# Interface replacements in a nanobody modelled against nuclear protein SET

An aspartate in a surface loop marks this site on nuclear protein SET from Burkholderiales. In the starting model, arginine, tryptophan and threonine side chains of a nanobody (VHH) gather around it, while the nanobody's CDR3 loop runs along a neighbouring target strand rich in phenylalanine.

Target sequence: MRRIAVRHSPIHGRGVFAAVTISAGDPILEYKGEIISAKEAQRRYERSAAEDGHTFFFGLDDGRMIDGARGGNSARWINHSCAPNCEAEQEGDRVFIRATRRIEEGAEVFIDYALDVEGRRTAALKRLYACRCGARRCRGTMLDARR

Starting binder sequence: QVQLVETGGGLVQPGGSLRLSCTASGFTFSDYRMRWVRQAPGKGLEWLSGISGRRRRATYADSVKGRFTISRDNAKNTLYLQMNSLQPDDTAVYFCAATYRMGFVLPGYEDRNAYWGQGTQVTVSS

The predicted pose of the binder on its target:
């Protein structure tokens, strides 16, 4: 059953859009990819660091990560919003994207990336991961705001 | 200020049971994914179980699946670990940890926004 489509996003690059109206609480799709160690993720990140691709890894509870660039699906195109309509949940070794509110057919799907970085969130770091999602209460950054 | 305080550890005979508690303060408990991790003598940290904030979806390491049950009471800001069929190799300091939500991470970073408790000792011995 196809519940989403990948299209050009007015916010950034490609995006994931609802192909049908999705109810709050409904699972949308799995975040698929290769499960790798943190060490392997660091190695891959260093190889791709010069590109404008924003390949982030999805963190699992036990410290491993999912690399959506290897064997992944449309979930890798889900964009960030400070007022998201979805969240991710881990079930076993798998991660599922689930609606937190009703998503009308044609609306873009978003999660809050809440990127975790070392140390204080300086002004320079916030600019590096700036957010222009357009939400009324946008943080201006994809970084986790709690520090 | 953030605090996580584990209780319920102690000495138990092989085959016995214990229930650990972790009481949280200083943050919105229901927004956080909670985890149990242990450290046996001379060993590194071993992740045991996690549970999501509002939906309370649980995950388990294979080493404890079927014996341990994670749960939470969001009204009491308390996380639990029911441990059954305990064996001597379950002897460890048990820690709870809180992580804001699941999401993307930059490689090479540990979960730097995690809050940790001070731990509670569990000893399984005849």
């Amino acid at each position: 059953m196809r519940r989403i489509a990948v299209r050009h996003s007015p916010i950034h690059g490609r995006g994931v859009f609802a192909a049908v109206t999705i109810s709050a609480g409904d699972p949308i799709l799995e975040y698929k990819g290769e499960i790798i160690s943190a060490k392997e993720a660091q190695r891959r990140y260093e190889r791709s660091a010069a590109e404008d691709g924003h390949t982030f890894f999805f963190g699992l509870d036990d410290g491993r990560m999912i690399d959506g660039a290897r064997g992944g699906n449309s979930a890798r195109w889900i964009n960030h919003s400070c007022a998201p309509n979805c969240e991710a949940e881990q079930e076993g070794d798998r991660v599922f994207i689930r609606a937190t509110r009703r998503i009308e057919e044609g609306a873009e799907v978003f999660i809050d990336y809440a990127l975790d970085v070392e140390g204080r969130r300086t002004a320079a770091l916030k600019r590096l991961y700036a957010c222009r999602c357009g939400a009324r209460r946008c943080r201006g950054t994809m970084l986790d705001a709690r520090r | 200020q953030v605090q996580l305080v584990e209780t319920g550890g102690g000495l138990v005979q092989p085959g016995g049971s214990l229930r650990l508690s972790c009481t949280a303060s200083g943050f919105t408990f229901s927004d956080y994914r909670m985890r149990w991790v242990r450290q046996a003598p001379g060993k590194g940290l071993e992740w045991l179980s996690g549970i999501s904030g509002r939906r309370r979806r649980a995950t388990y390491a294979d080493s404890v699946k079927g014996r341990f049950t994670i749960s939470r009471d969001n009204a009491k800001n308390t996380l639990y670990l029911q441990m059954n069929s305990l064996q001597p190799d379950d002897t460890a300091v048990y820690f709870c940890a809180a992580t804001y939500r699941m999401g993307f991470v930059l490689p090479g970073y540990e979960d730097r926004n995690a809050y940790w408790g001070q731990g509670t000792q569990v000893t399984v011995s005849s």

All structures and effects on binding described here are computational predictions, not measurements. Residues are numbered sequentially along each chain, rather than by an antibody scheme. Each variant is made from the running best and compared with it.

## 1. Y32F

Against the target, the Y32F form is predicted to perform on a par with the starting design. Binder Tyr32, in CDR1, only grazes target Arg146, and phenylalanine finds no steady partner. Elsewhere, binder Arg57 gains contact with target Glu91, and binder Arg35 loses its hold on target Asp61. The hydroxyl appears dispensable, but the starting design remains the running best.

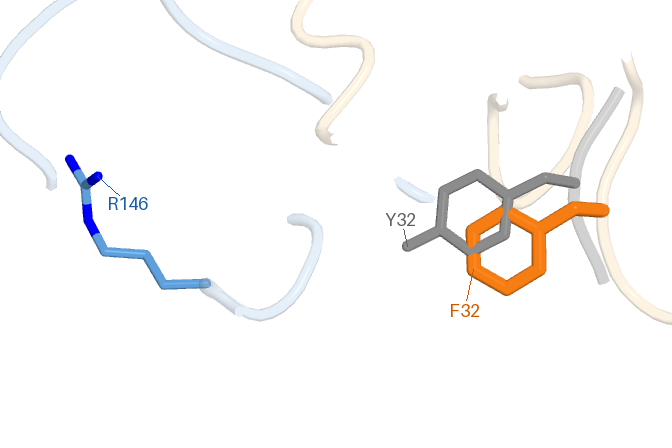
Y32F is shown with target Arg146, with the old side chain in gray, the new one in orange and the target in blue. Dashes in these pictures mark polar contacts in a single prediction; a bond that most other predictions lack is treated as absent in the text.

## 2. F104P

Under the F104P variant, interaction with the target is expected to be favoured. Binder Phe104, in CDR3, lies against target Tyr31, Phe56, Phe58, Ile111 and Tyr113. Proline keeps only Phe58, Ile111 and Tyr113, and binder Leu106 also parts from target Phe56 and Val117. These losses do not explain the gain; one possibility is that proline stiffens the loop while still offering a nonpolar surface. F104P is carried forward.

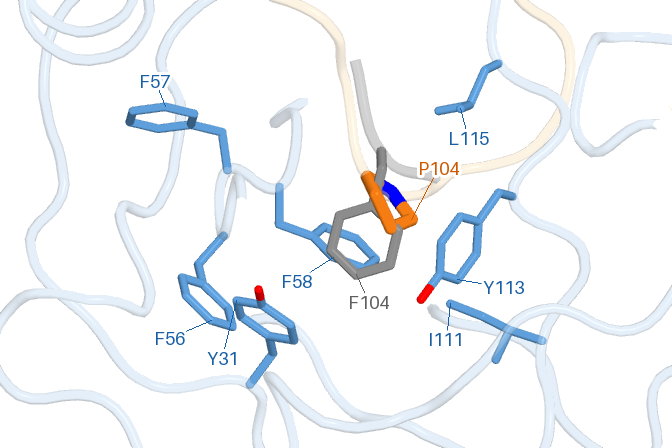
F104P is shown with target Tyr31, Phe56, Phe58, Ile111 and Tyr113.

## 3. G103F

The G103F variant's predicted affinity sinks below that of the running best. Binder Gly103, in CDR3, forms a main-chain hydrogen bond with target Gly59. Phenylalanine loses it and rests on target Tyr113 and Ala114, while binder Arg54 gains a salt bridge to target Glu87. A side chain here probably keeps the two backbones apart. Glycine is retained.

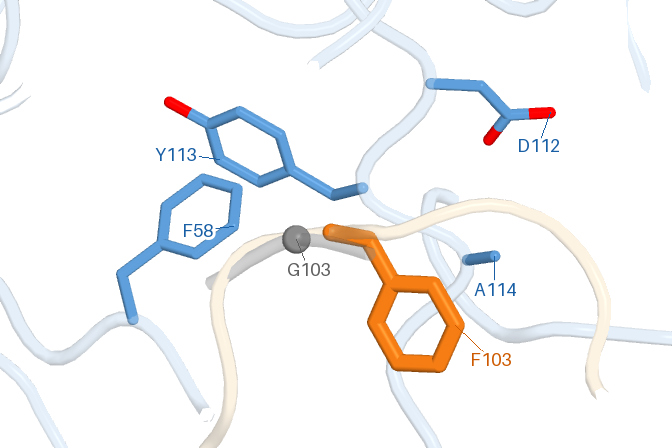
G103F is shown with target Phe58, Asp112, Tyr113 and Ala114.

## 4. R33G

For R33G, the model expects binding to fall sharply. Binder Arg33, in CDR1, forms a salt bridge with target Asp61, whereas glycine makes no lasting contact. The nanobody shifts: its Trp47 leaves target Asp61 and Asp62, and its Tyr100 moves onto them. This suggests that the charge pair helps to position the whole binder, and Arg33 stays.

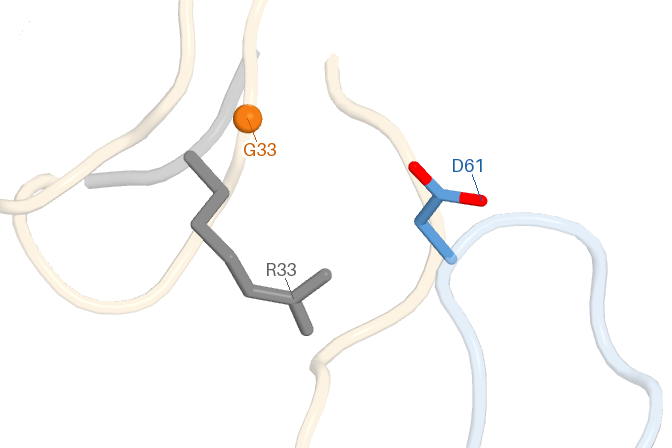
R33G is shown with target Asp61.

## 5. P107Y

The P107Y form is predicted to perform far worse than the running best. Binder Pro107, in CDR3, nestles among target Ala41, Gln42, Tyr45, Phe57 and Met65, where a helix meets the strands. With tyrosine, the nanobody cannot be placed reliably, so new contacts cannot be assigned. The larger ring may not fit, or the loop may need proline's constraint. The replacement is dropped.

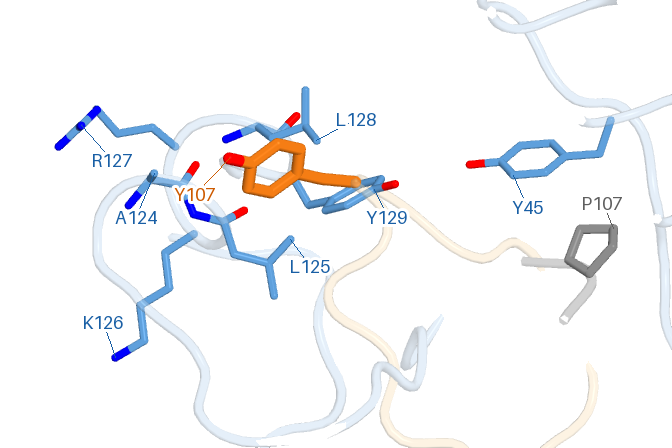
P107Y is laid onto the earlier design's pose, with target Tyr45 and Ala124 through Tyr129.

## 6. R57I

With R57I, the modelled interaction with the target is favoured. In the running best, binder Arg57 of CDR2 forms a salt bridge with target Glu91; isoleucine packs against that glutamate instead. An exposed salt bridge can be worth little because water competes for both charges, so a compact nonpolar contact may serve better. Arg57 also lies near the like charge of target Arg98 in the starting model. R57I joins F104P in the running best.

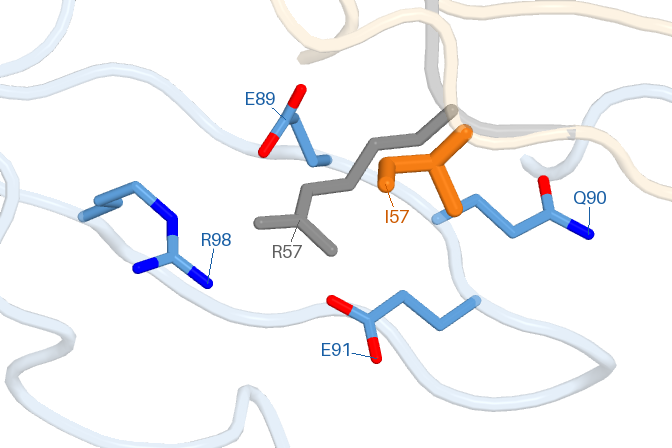
R57I is shown with target Glu89, Gln90, Glu91 and Arg98.

## 7. Y100E

The Y100E variant's computed affinity drops below that of the running best. Binder Tyr100, in CDR3, rests on target Ala114. Glutamate forms a salt bridge with target Arg146 but also approaches the negative charge of target Asp144. Repulsion and the loss of the ring plausibly outweigh both that bridge and a new hydrogen bond from binder Tyr32 to target Arg146. Tyrosine is kept.

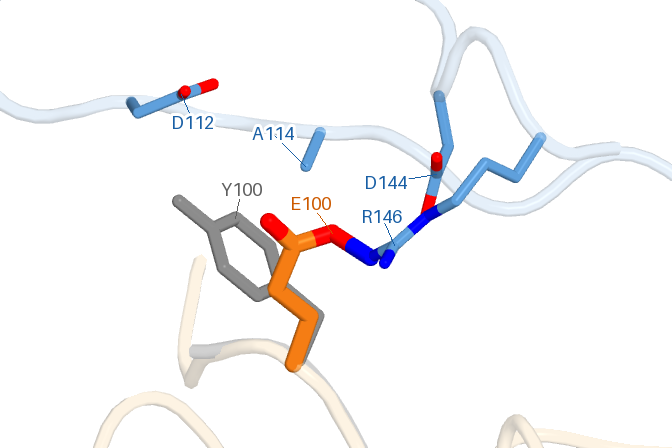
Y100E is shown with target Asp112, Ala114, Asp144 and Arg146.

## 8. Y109S

For Y109S, the model expects binding to hold. Binder Tyr109, in CDR3, only brushes target Asp116. Serine contacts target Val117 and hydrogen-bonds to the backbone of target Glu118. These contacts bring no evident advantage, suggesting a peripheral position, and the running best is unchanged.

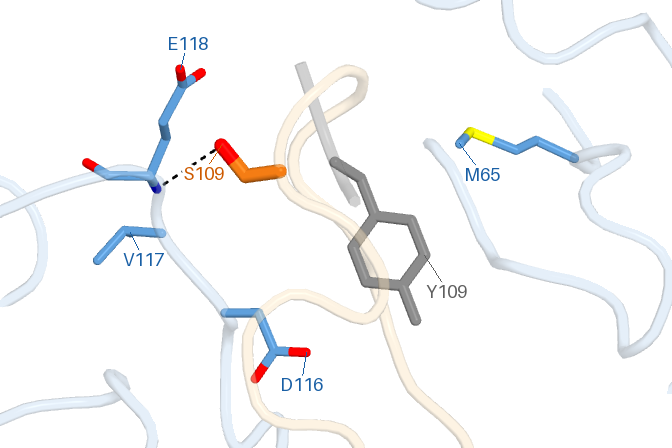
Y109S is shown with target Met65, Asp116, Val117 and Glu118.

## 9. G108N

Against the target, the G108N form is predicted to match the running best. Binder Gly108, in CDR3, has marginal contact with target Gln42, whereas asparagine hydrogen-bonds to target Glu118. Binder Val105 and Leu106 also gain contact with target Phe58 and Val117, respectively. The contacts do not explain why these additions yield no benefit, and the replacement is not adopted.

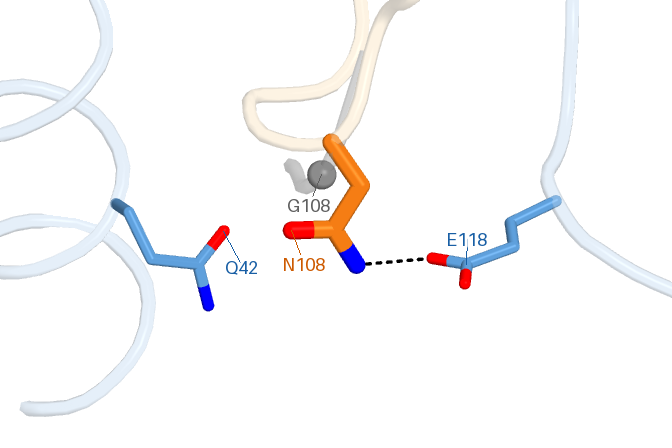
G108N is shown with target Gln42 and Glu118.

## 10. L106V

Under the L106V variant, interaction with the target is expected to be essentially unaffected. Binder Leu106, in CDR3, leans on target Tyr129. Valine keeps that contact and adds target Tyr45 and Leu115. Either aliphatic side chain seems to suit this largely nonpolar patch, and leucine stays.

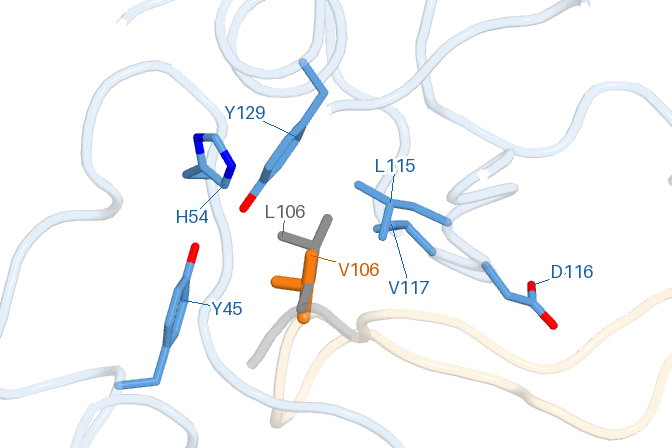
L106V is shown with target Tyr45, Leu115, Val117 and Tyr129.

## 11. V105K

The V105K variant's predicted affinity falls below that of the running best. Binder Val105, in CDR3, forms a main-chain hydrogen bond with target Phe57 and packs against that residue, Gly59 and Met65. Lysine preserves the bond but loses the packing on Phe57. Binder Pro104 also loses target Ile111, and binder Thr59 no longer hydrogen-bonds to target Asp61. A long, charged side chain probably fits this hydrophobic surface poorly, and valine is retained.

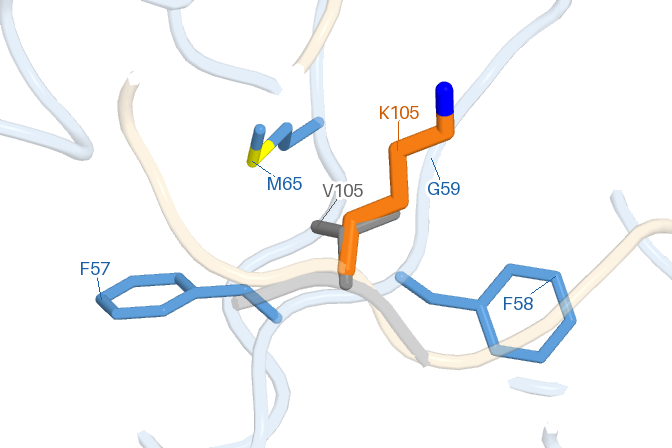
V105K is shown with target Phe57, Phe58, Gly59 and Met65.

## 12. D111R

For D111R, the model expects little change in binding. Binder Asp111, in CDR3, scarcely reaches target Asp116, and the same is true of arginine; elsewhere, binder Ser52 loses its packing against target Glu89. Reversing a charge near an acidic residue might seem useful, but the contact is apparently too slight to matter. Aspartate remains.

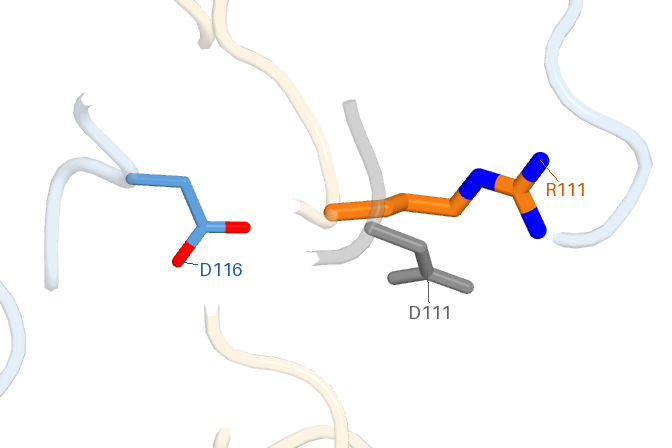
D111R is shown with target Asp116.

## 13. Y32W

The Y32W form is predicted to perform about as well as the running best. Like binder Tyr32, the larger tryptophan only skims target Arg146. As with phenylalanine, another aromatic ring is tolerated at this CDR1 position without adding to the interface. The running best stands.

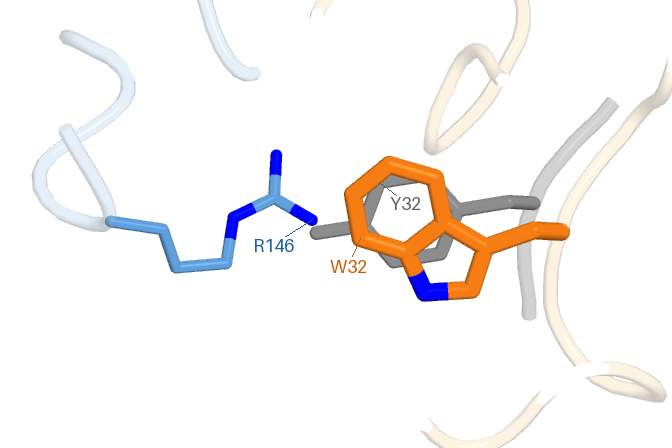
Y32W is shown with target Arg146.

## 14. G103V

Under the G103V variant, the modelled interaction is disfavoured. Valine contacts target Tyr113 but forfeits the main-chain bond to target Gly59, and binder Arg101 loses its salt bridge with target Asp112. Valine and phenylalanine both remove the same backbone bond, which strengthens the inference that this CDR3 position needs glycine's small size or flexibility. Binder Gly103 is kept.

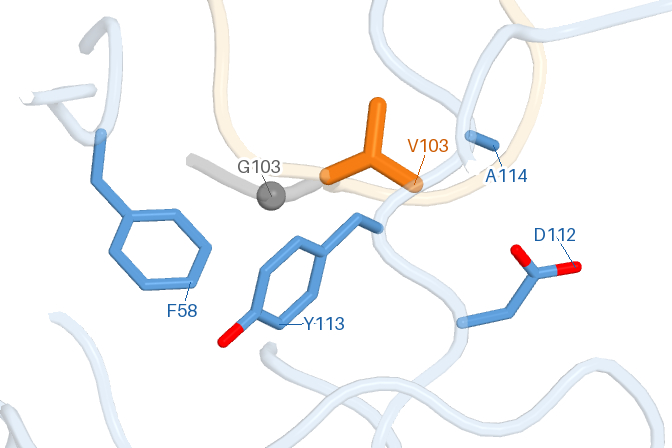
G103V is shown with target Phe58, Asp112, Tyr113 and Ala114.

## 15. Y32Q

The Y32Q variant's computed affinity sinks far below that of the running best. No dependable binding pose emerges, and the faint contact between binder Tyr32 and target Arg146 cannot account for so large a loss. Since phenylalanine and tryptophan are tolerated, an aromatic ring here may support the nanobody's own loop structure. The replacement is discarded.

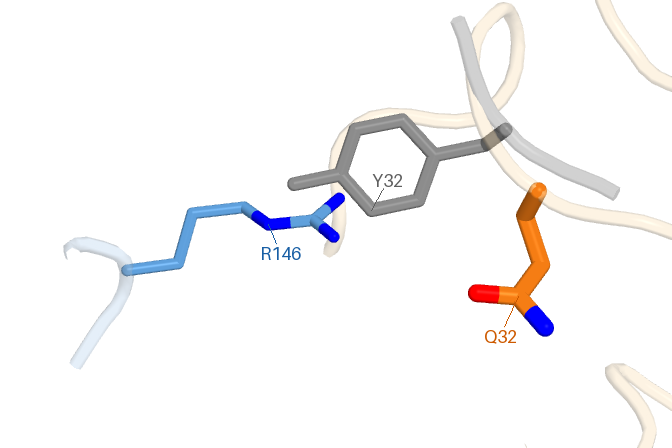
Y32Q is shown with target Arg146.

## 16. P104N

For P104N, the model expects binding to fall. Binder Pro104 sits against target Phe58, Ile111 and Tyr113, whereas asparagine keeps only Tyr113, adding a hydrogen bond to it. Salt bridges from binder Arg101 to target Asp112 and from binder Arg112 to target Glu118 disappear, although binder Arg35 gains one to target Asp61. A polar, more flexible residue probably suits this hydrophobic pocket less well, and proline stays.

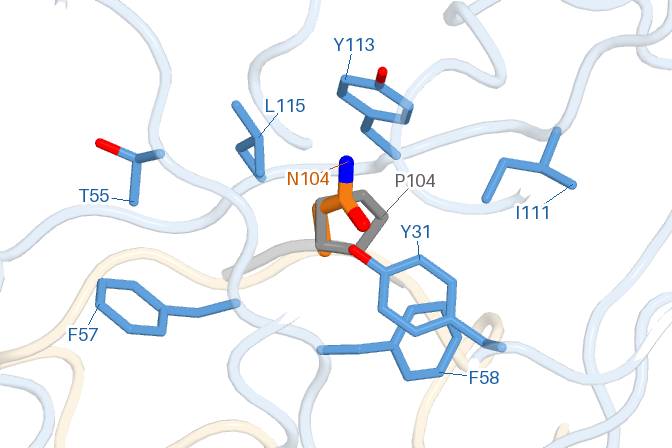
P104N is shown with target Phe58, Ile111, Tyr113 and their neighbours.

## 17. R101Y

Against the target, the R101Y form is predicted to perform far worse than the running best. Binder Arg101, in CDR3, packs against target Asp112 and forms a salt bridge with it. Tyrosine lies on target Ala114 instead. A neutral ring apparently cannot substitute for the charge pair, and arginine is retained.

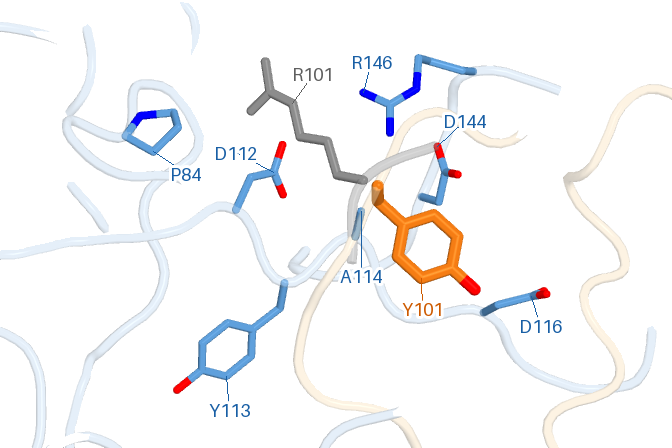
R101Y is shown with target Asp112, Tyr113, Ala114 and their neighbours.

## The final design and what the target favours

The best design overall carries F104P and R57I. It is predicted to bind far better than the starting design, with moderate confidence in the modelled interface.

Final binder sequence: QVQLVETGGGLVQPGGSLRLSCTASGFTFSDYRMRWVRQAPGKGLEWLSGISGRRRIATYADSVKGRFTISRDNAKNTLYLQMNSLQPDDTAVYFCAATYRMGPVLPGYEDRNAYWGQGTQVTVSS

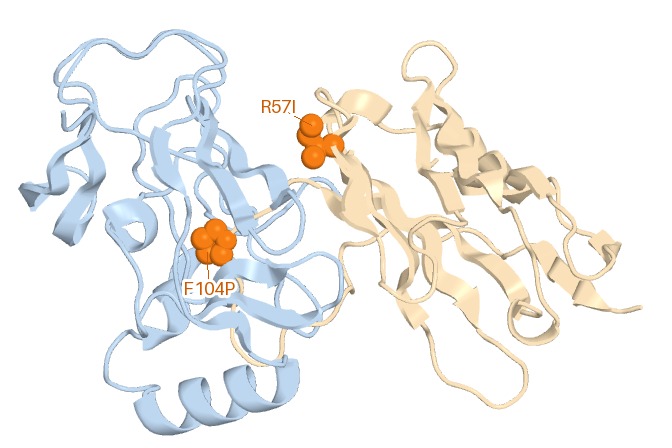
The final complex is shown with the target in pale blue, the binder in pale orange and the side chains changed by F104P and R57I as orange spheres.

The predictions favour a CDR3 that pairs its backbone with the target strand from Phe57 to Gly59 and covers the adjoining surface with compact nonpolar residues. On the binder, this means glycine at 103, proline at 104, valine at 105 and proline at 107, with leucine or valine at 106. Around this core, they favour binder Arg33 opposite target Asp61 and binder Arg101 opposite target Asp112. Not every acidic residue calls for a positive partner, however, since isoleucine is preferred to arginine at binder position 57, beside target Glu91.

Binder position 32 appears to need an aromatic ring despite its minimal target contact, while 108, 109 and 111 tolerate the replacements tried. Other binder residues, including Trp47, Arg55, Met102, Arg112 and Asn113, contact the target but are untested. The predictions argue against adding bulk at binder positions 103 or 107, placing polar or charged groups at 104 or 105, putting an acid at 100 near target Asp144, and removing the arginine at 33 or 101.